# A nanobody against the ribonuclease P protein component

The target is the ribonuclease P protein component from Bacteroidota: MNSQHLPKNMRVRGLKAVHTLFDLGESFFIHPFRVVYVYRGGESLQPVRLLVSVSRRNFRRAVDRNVLKRRIKEGWRKNIGPETEKLKNMDVGLIYVSKKIEQYSSIEDKIIQIIERLNHLNEGSQ

Starting nanobody, with both chains numbered sequentially: DVQLQESGGGLVQAGGSLRLSCAASGSIADFLAVGWWRQAPGKEREFVARIIDGGSIYLADSVKGRFTISIDSAENTLALQMNRLKPEDTAVYYCFAMDAFNYWGQGTQVTVSS

Folding the sequences together gives this model.
């Protein structure tokens, strides 16, 4: 299934990066998501990168997990833009924890809230 | 609602082997991440090994080549096989799991005598 629209440089990739996100990441909840985030080191500004995970405990069928992953990635892609410049050098994990397959509009609304909250967290770091 | 129980700790001579197990109140394979951490007396808890959803395995450099992490589907347990043990491996070993929340076991003591 070739459903991903995010460029490779906007996806969390590699064992070390994924480990760092889960080891050192801070988190918060905006239902249906647990959001995990960490700043990665480096001297040049790089775009925000995304990892999407859907709980196998809640969704046994790969078809259902893939539908959710596609909706989440699309909602993220459509709402990452110039106003998210403050998210540079951040790795973000969106972990879907609901037992229901939420509609795209609901998922997108929450992703917008997540992006706004992440932008607000960065204001203190400037 | 998630409970983790470690077993298999004990006293072993340097160069020896030990196998730790962690049982979970749900399917161990279905967590986003599962793994092992350890804490030696007077030190901070440190990462040992992790399996992340999709089967990606990450080991701390200090145990690479000596420790193996795996999920035993038949027993529904997370295992840590520890070979060529050194006195510096002496610690309380904690099972760790993550999904919506972080879950920790109560720990099992591993003591490696020289």
């Amino acid at each position: 299934m070739n459903s991903q629209h995010l460029p490779k440089n906007m996806r969390v990739r590699g064992l070390k990066a994924v480990h760092t996100l889960f080891d050192l990441g801070e988190s918060f909840f905006i239902h249906p998501f647990r959001v995990v985030y960490v700043y990665r080191g480096g001297e040049s500004l790089q775009p925000v990168r995304l990892l999407v995970s859907v709980s196998r405990r809640n969704f046994r069928r790969a078809v259902d997990r893939n539908v959710l992953k596609r909706r989440i990635k699309e909602g993220w892609r459509k709402n990452i833009g110039p106003e998210t410049e403050k998210l540079k050098n951040m790795d973000v994990g969106l972990i879907y924890v609901s037992k229901k397959i939420e509609q795209y509009s609901s998922i997108e609304d929450k992703i917008i809230q997540i992006i706004e909250r992440l932008n607000h967290l960065n204001e203190g770091s400037q | 609602d998630v409970q983790l129980q470690e077993s298999g700790g004990g006293l072993v001579q340097a160069g020896g082997s030990l196998r730790l197990s962690c049982a979970a109140s749900g399917s161990i394979a279905d967590f986003l991440a599962v793994g092992w951490w350890r804490q030696a007396p007077g030190k901070e808890r440190e990462f040992v090994a992790r399996i992340i959803d999709g089967g990606s395995i990450y080991l701390a450099d200090s145990v690479k080549g000596r420790f193996t992490i795996s999920i035993d589907s038949a027993e529904n347990t997370l295992a840590l096989q520890m070979n060529r043990l050194k006195p510096e491996d002496t610690a309380v070993y904690y099972c760790f799991a993550m999904d919506a929340f972080n879950y920790w076991g109560q720990g099992t003591q591993v003591t490696v005598s020289s």

Every structure and outcome here is a computed prediction, and none comes from a binding measurement.

## CDR3 and the neighbouring loops

Trial 1. How does the starting design, our first reference, respond to I52V in CDR2 with D99Y in CDR3?

Prediction: It ranks far worse, and neither substitution is kept. The binder's Ile52 rests against target Val18 and Phe22, while its Asp99 hydrogen-bonds to target Ser55 and forms a salt bridge with Arg57. The variant has no reliable binding mode, and either the shorter valine or the bulky, uncharged tyrosine could be responsible.

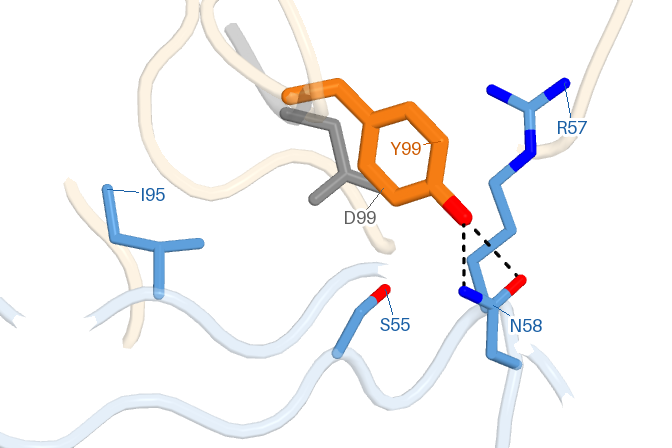
D99Y near target Ser55, Arg57, Asn58 and Ile95, with the old side chain gray, the new one orange and target residues blue. Dashes in these pictures mark polar contacts in a single prediction; a bond that most other predictions lack is treated as absent in the text.

Trial 2. What happens with D30E in CDR1 and A100W in CDR3?

Prediction: The variant scores far below the reference and is dropped. The binder's Asp30 pairs with target Arg60, beside Arg56 and Arg57. Its Ala100 touches target Val97 and makes a backbone hydrogen bond to Arg34. The variant cannot be placed with confidence. Glutamate preserves the charge, so crowding by tryptophan is the likelier cause, though the pair leaves this open.

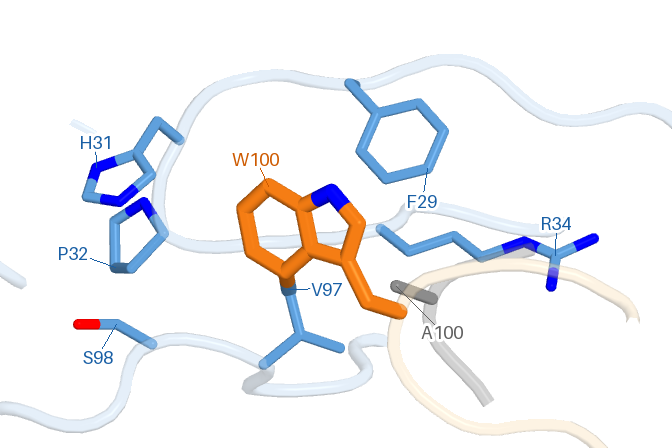
A100W with target Phe29, His31, Pro32, Arg34, Val97 and Ser98.

## CDR2 and the helix around target His19

Trial 3. What does S56K in CDR2 do?

Prediction: It makes a poorer predicted binder, so the reference stays. The binder's Ser56 only grazes target Leu15, and the position of the lysine variant is uncertain. So faint a contact does not explain the loss.

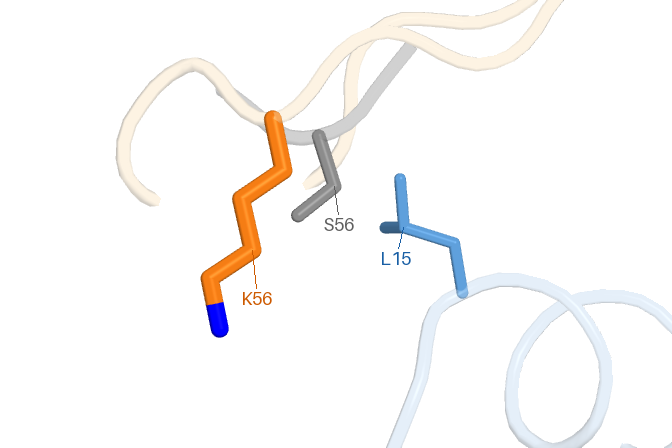
S56K beside target Leu15.

Trial 4. And Y58R, in the same loop?

Prediction: This ranks worse and is set aside. The binder's Tyr58 lies against target Leu15 and His19, whereas the arginine variant finds no dependable fit. A flat aromatic ring probably suits this helix surface better than a flexible, charged chain.

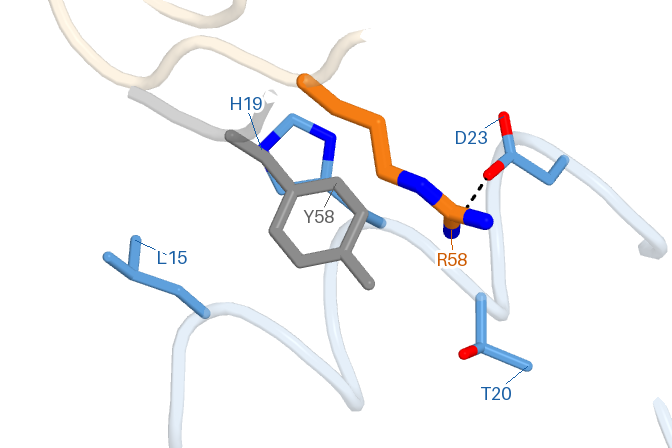
Y58R with target Leu15, His19, Thr20 and Asp23.

Trial 5. How does A33L in CDR1 fare together with Y58W?

Prediction: The pair scores above the reference, and both substitutions are carried forward. The binder's Ala33 has no lasting contact, but leucine reaches target Phe22. Trp58 retains target Leu15 and His19 and adds Lys16, while the binder's Ser56 gains hydrogen bonds to His19. Both larger side chains plausibly bury more surface, but the credit cannot be divided.

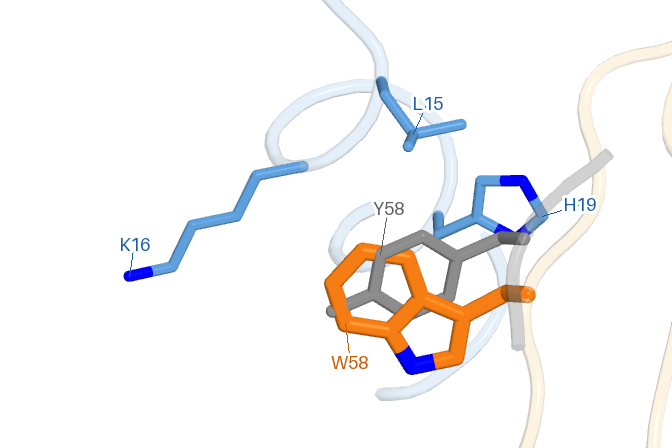
Y58W against target Leu15, Lys16 and His19.

Trial 6. What follows from S56A?

Prediction: It ranks about level with the reference, so serine stays. Alanine gives up the hydrogen bonds to target His19 and just brushes Leu15. The binder's Trp58 now hydrogen-bonds to His19 and its framework Phe47 touches that residue, while Arg50 and Ile52 lose their packing against it. This exchange of partners may offset the loss.

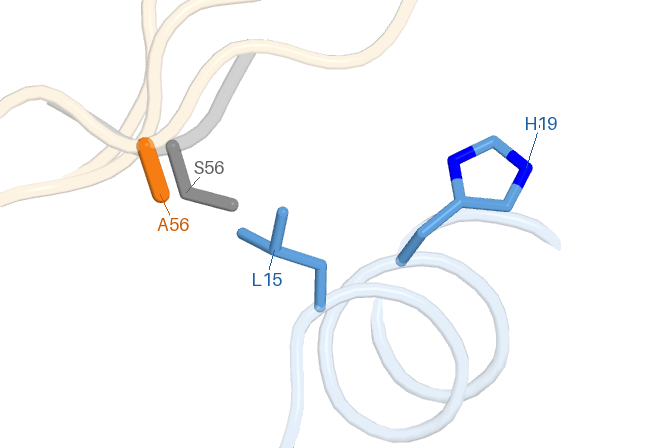
S56A near target Leu15 and His19.

## CDR1, CDR2 and the charged surfaces

Trial 7. What is the effect of D30L in CDR1 with D53N in CDR2?

Prediction: Together they are predicted to destabilize the complex, and neither is retained. The binder's Leu30 still lies along target Arg56 and Arg57 and also touches Arg60. Its Asp53, however, forms a salt bridge with target Arg56, which asparagine scarcely reaches. Removing negative charge beside this arginine-rich loop is probably costly, although either substitution could dominate.

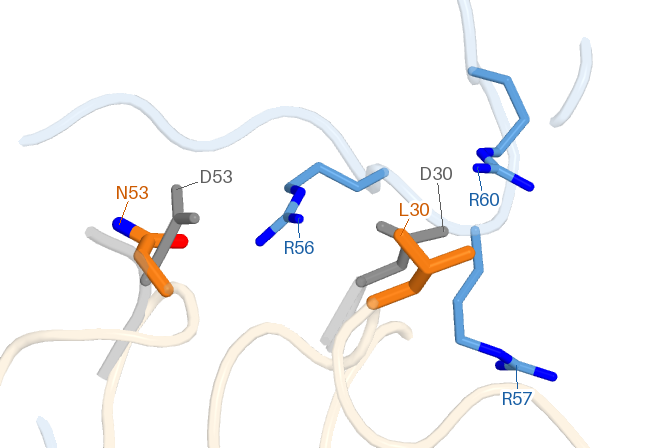
D30L and D53N with target Arg56, Arg57 and Arg60.

Trial 8. Where do I52L and W58Y, both in CDR2, leave the design?

Prediction: It scores far below the reference, which stands. The binder's Ile52 meets target Val18, His19 and Phe22, and its Trp58 covers Leu15, Lys16 and His19. No convincing arrangement emerges for the variant. Tyrosine is workable in the starting design, which casts suspicion on leucine's different branching, but the smaller ring may contribute too.

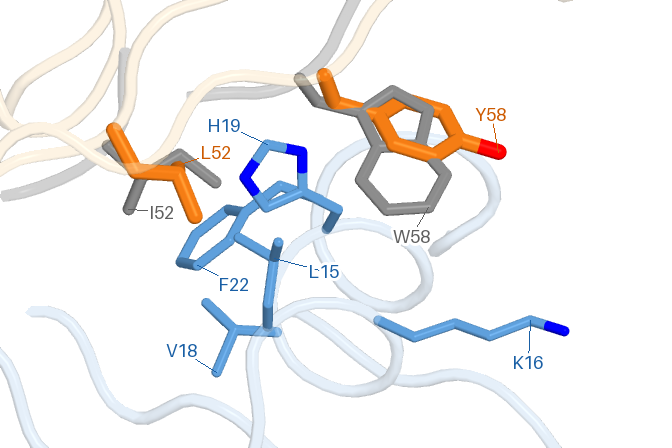
I52L and W58Y with target Leu15, Lys16, Val18, His19 and Phe22.

Trial 9. Does F31L in CDR1 change the ranking?

Prediction: The ranking is essentially unchanged, and phenylalanine remains. Both side chains lean against target Arg57, so this contact apparently does not require an aromatic ring.

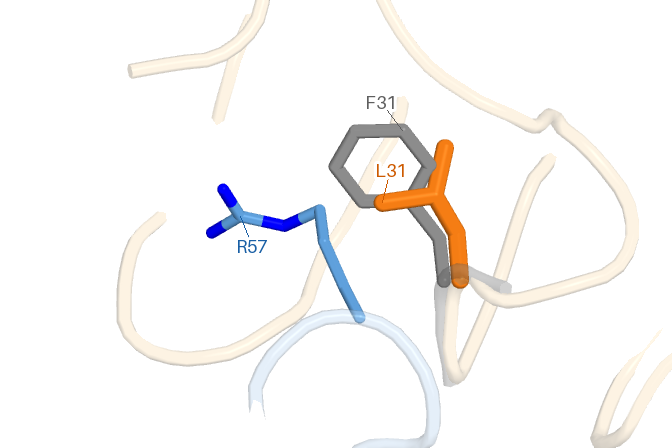
F31L beside target Arg57.

Trial 10. What about R50N in CDR2?

Prediction: This is a much poorer predicted binder and is discarded. The binder's Arg50 forms a salt bridge with target Asp23 and a hydrogen bond with His19, and lies against both. Asparagine is shorter and neutral, which may be why the variant has no well-defined placement.

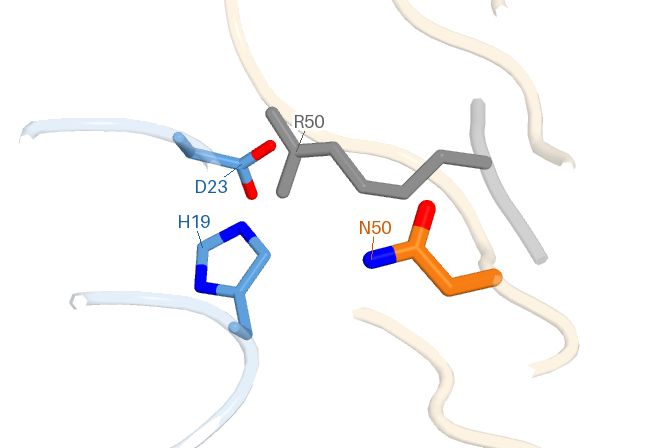
R50N with target His19 and Asp23.

Trial 11. How does R50W compare with the reference?

Prediction: It ranks far worse, so arginine stays. Tryptophan offers bulk but cannot form the salt bridge to target Asp23, and the modelled complex is again unreliable. With both a small and a large neutral replacement faring badly, positive charge at the right reach seems to matter.

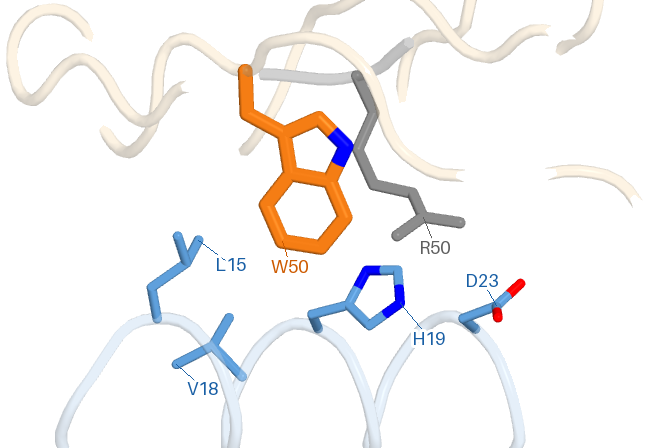
R50W with target Leu15, Val18, His19 and Asp23.

Trial 12. What does S56K do in a design that now carries Leu33 and Trp58?

Prediction: Here it is predicted to stabilize the complex, and the variant becomes the reference. Lysine loses serine's hydrogen bonds to target His19 but settles against Leu15. As with alanine, the binder's Trp58 and Phe47 engage His19 further while Arg50 and Ile52 stop packing against it. That shift brings no gain with alanine, so lysine's long hydrocarbon stem may supply the advantage. The opposite result in trial 3 suggests that the benefit depends on Leu33, Trp58 or both.

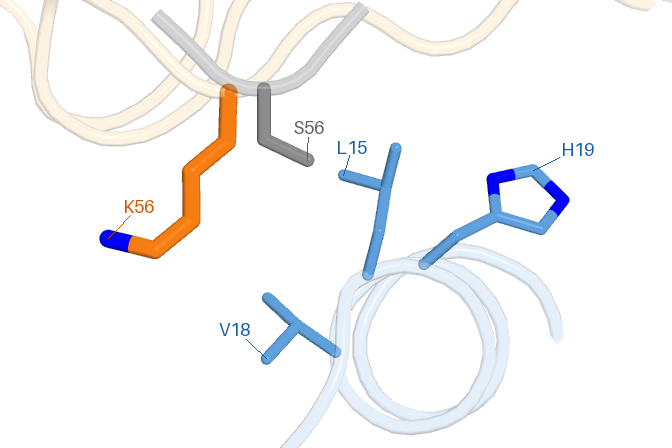
S56K with target Leu15, Val18 and His19.

## CDR3 and the region around target Phe22 and Arg34

Trial 13. How do A29G in CDR1 and D99S in CDR3 fare?

Prediction: They score far below the reference and are not adopted. The binder's Ala29 makes only glancing contact with target Arg56. Its Asp99 hydrogen-bonds to target Ser55, pairs with Arg57 and holds Arg34 through the backbone. The variant's position is unresolved. Losing the carboxylate is a plausible cause, though glycine could also loosen CDR1.

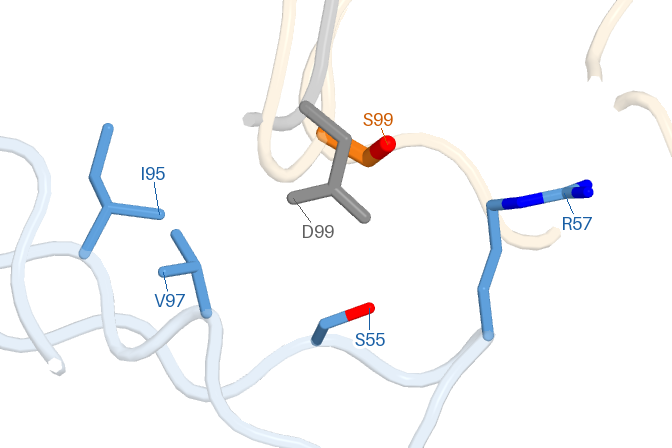
D99S with target Ser55, Arg57, Ile95 and Val97.

Trial 14. What does I52V do by itself?

Prediction: The variant ranks far worse, and isoleucine is retained. The binder's Ile52 fits against target Val18 and Phe22. Valine is just one carbon smaller, yet no trustworthy binding mode remains, suggesting a demanding hydrophobic fit. This substitution might also account for trial 1, which therefore says little about Asp99.

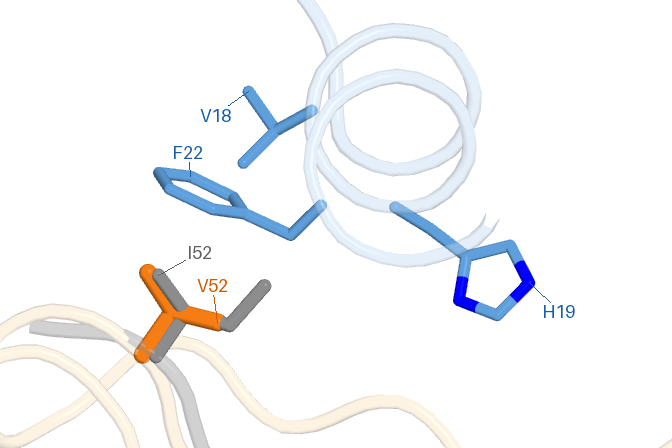
I52V with target Val18, His19 and Phe22.

Trial 15. What comes of N102D in CDR3?

Prediction: It gives a better predicted binder, which becomes the reference. The binder's Asn102 hydrogen-bonds to target Arg34, and aspartate turns that contact into a salt bridge. The side chains are nearly identical in shape, so the complementary charge is the likely source of the gain.

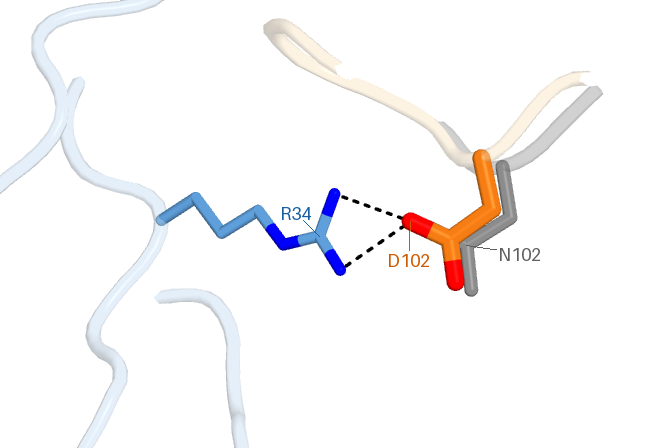
N102D beside target Arg34.

Trial 16. And A100G, in the same loop?

Prediction: It scores about the same as the reference, so alanine stays. Glycine keeps the backbone hydrogen bond to target Arg34 but loses Val97. The binder's Met98 trades target Arg34 for Ile95, its Asp99 loses a backbone bond to Arg34, and its Arg50 gains a hydrogen bond to target His19. These shifts appear to balance, leaving the methyl group dispensable.

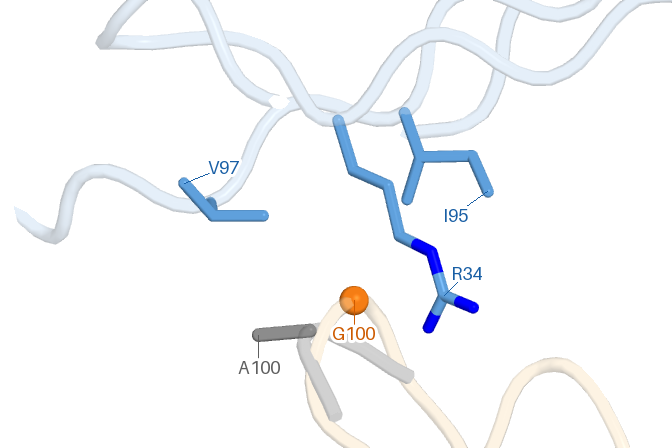
A100G with target Arg34, Ile95 and Val97.

Trial 17. What is the result of L33R in CDR1 with D99N in CDR3?

Prediction: The pair ranks far worse, leaving the reference unchanged. The binder's Leu33 touches target Phe22, while its Asp99 hydrogen-bonds to target Ser55 and Arg34 and lies beside Arg57. The variant cannot be positioned reliably. It puts a charge at a hydrophobic contact and removes one near arginines, and either could be damaging.

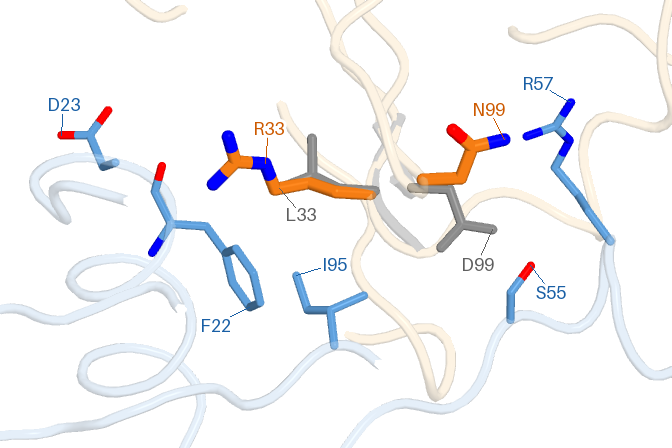
D99N and L33R laid onto the earlier design's pose, with target Phe22, Asp23, Ser55, Arg57 and Ile95.

## The whole interface

The best design is the one from trial 15, carrying A33L, S56K, Y58W and N102D: DVQLQESGGGLVQAGGSLRLSCAASGSIADFLLVGWWRQAPGKEREFVARIIDGGKIWLADSVKGRFTISIDSAENTLALQMNRLKPEDTAVYYCFAMDAFDYWGQGTQVTVSS

It ranks far better than the start, with moderate confidence in its predicted interface.

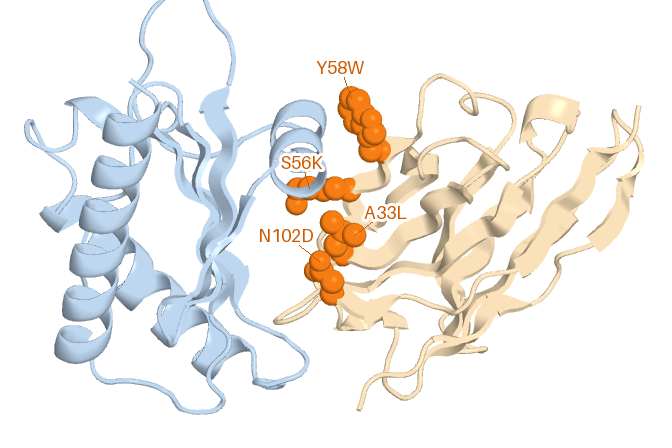
The final complex, with the target pale blue, the binder pale orange and side chains that differ from the start as orange spheres.

Along the target's helix, the predictions favor close hydrophobic contact. The binder's Ile52 fits Val18 and Phe22, and its Leu32, Leu33 and Met98 also gather around Phe22. A large aromatic at binder position 58 covers target Leu15, Lys16 and His19. Lysine at binder position 56 reaches target Leu15 and Val18, but is favored only with Leu33 and Trp58 in place.

Elsewhere the predictions favor complementary charge: binder Arg50 for target Asp23, binder Asp102 for target Arg34, and binder Asp30, Asp53 and Asp99 for the loop spanning target Ser55 to Arg60. The case for those last three aspartates is less certain, since each is changed only alongside another residue. Binder position 31 accepts phenylalanine or leucine, and position 100 accepts alanine or glycine, with its backbone holding target Arg34.

The predictions argue against shortening the binder's Ile52, replacing its Arg50 with a neutral residue, or putting arginine at position 58. More tentatively, they disfavor leucine at 52, bulk at 100, charge at 33, and the loss of acidic side chains facing the target's arginines.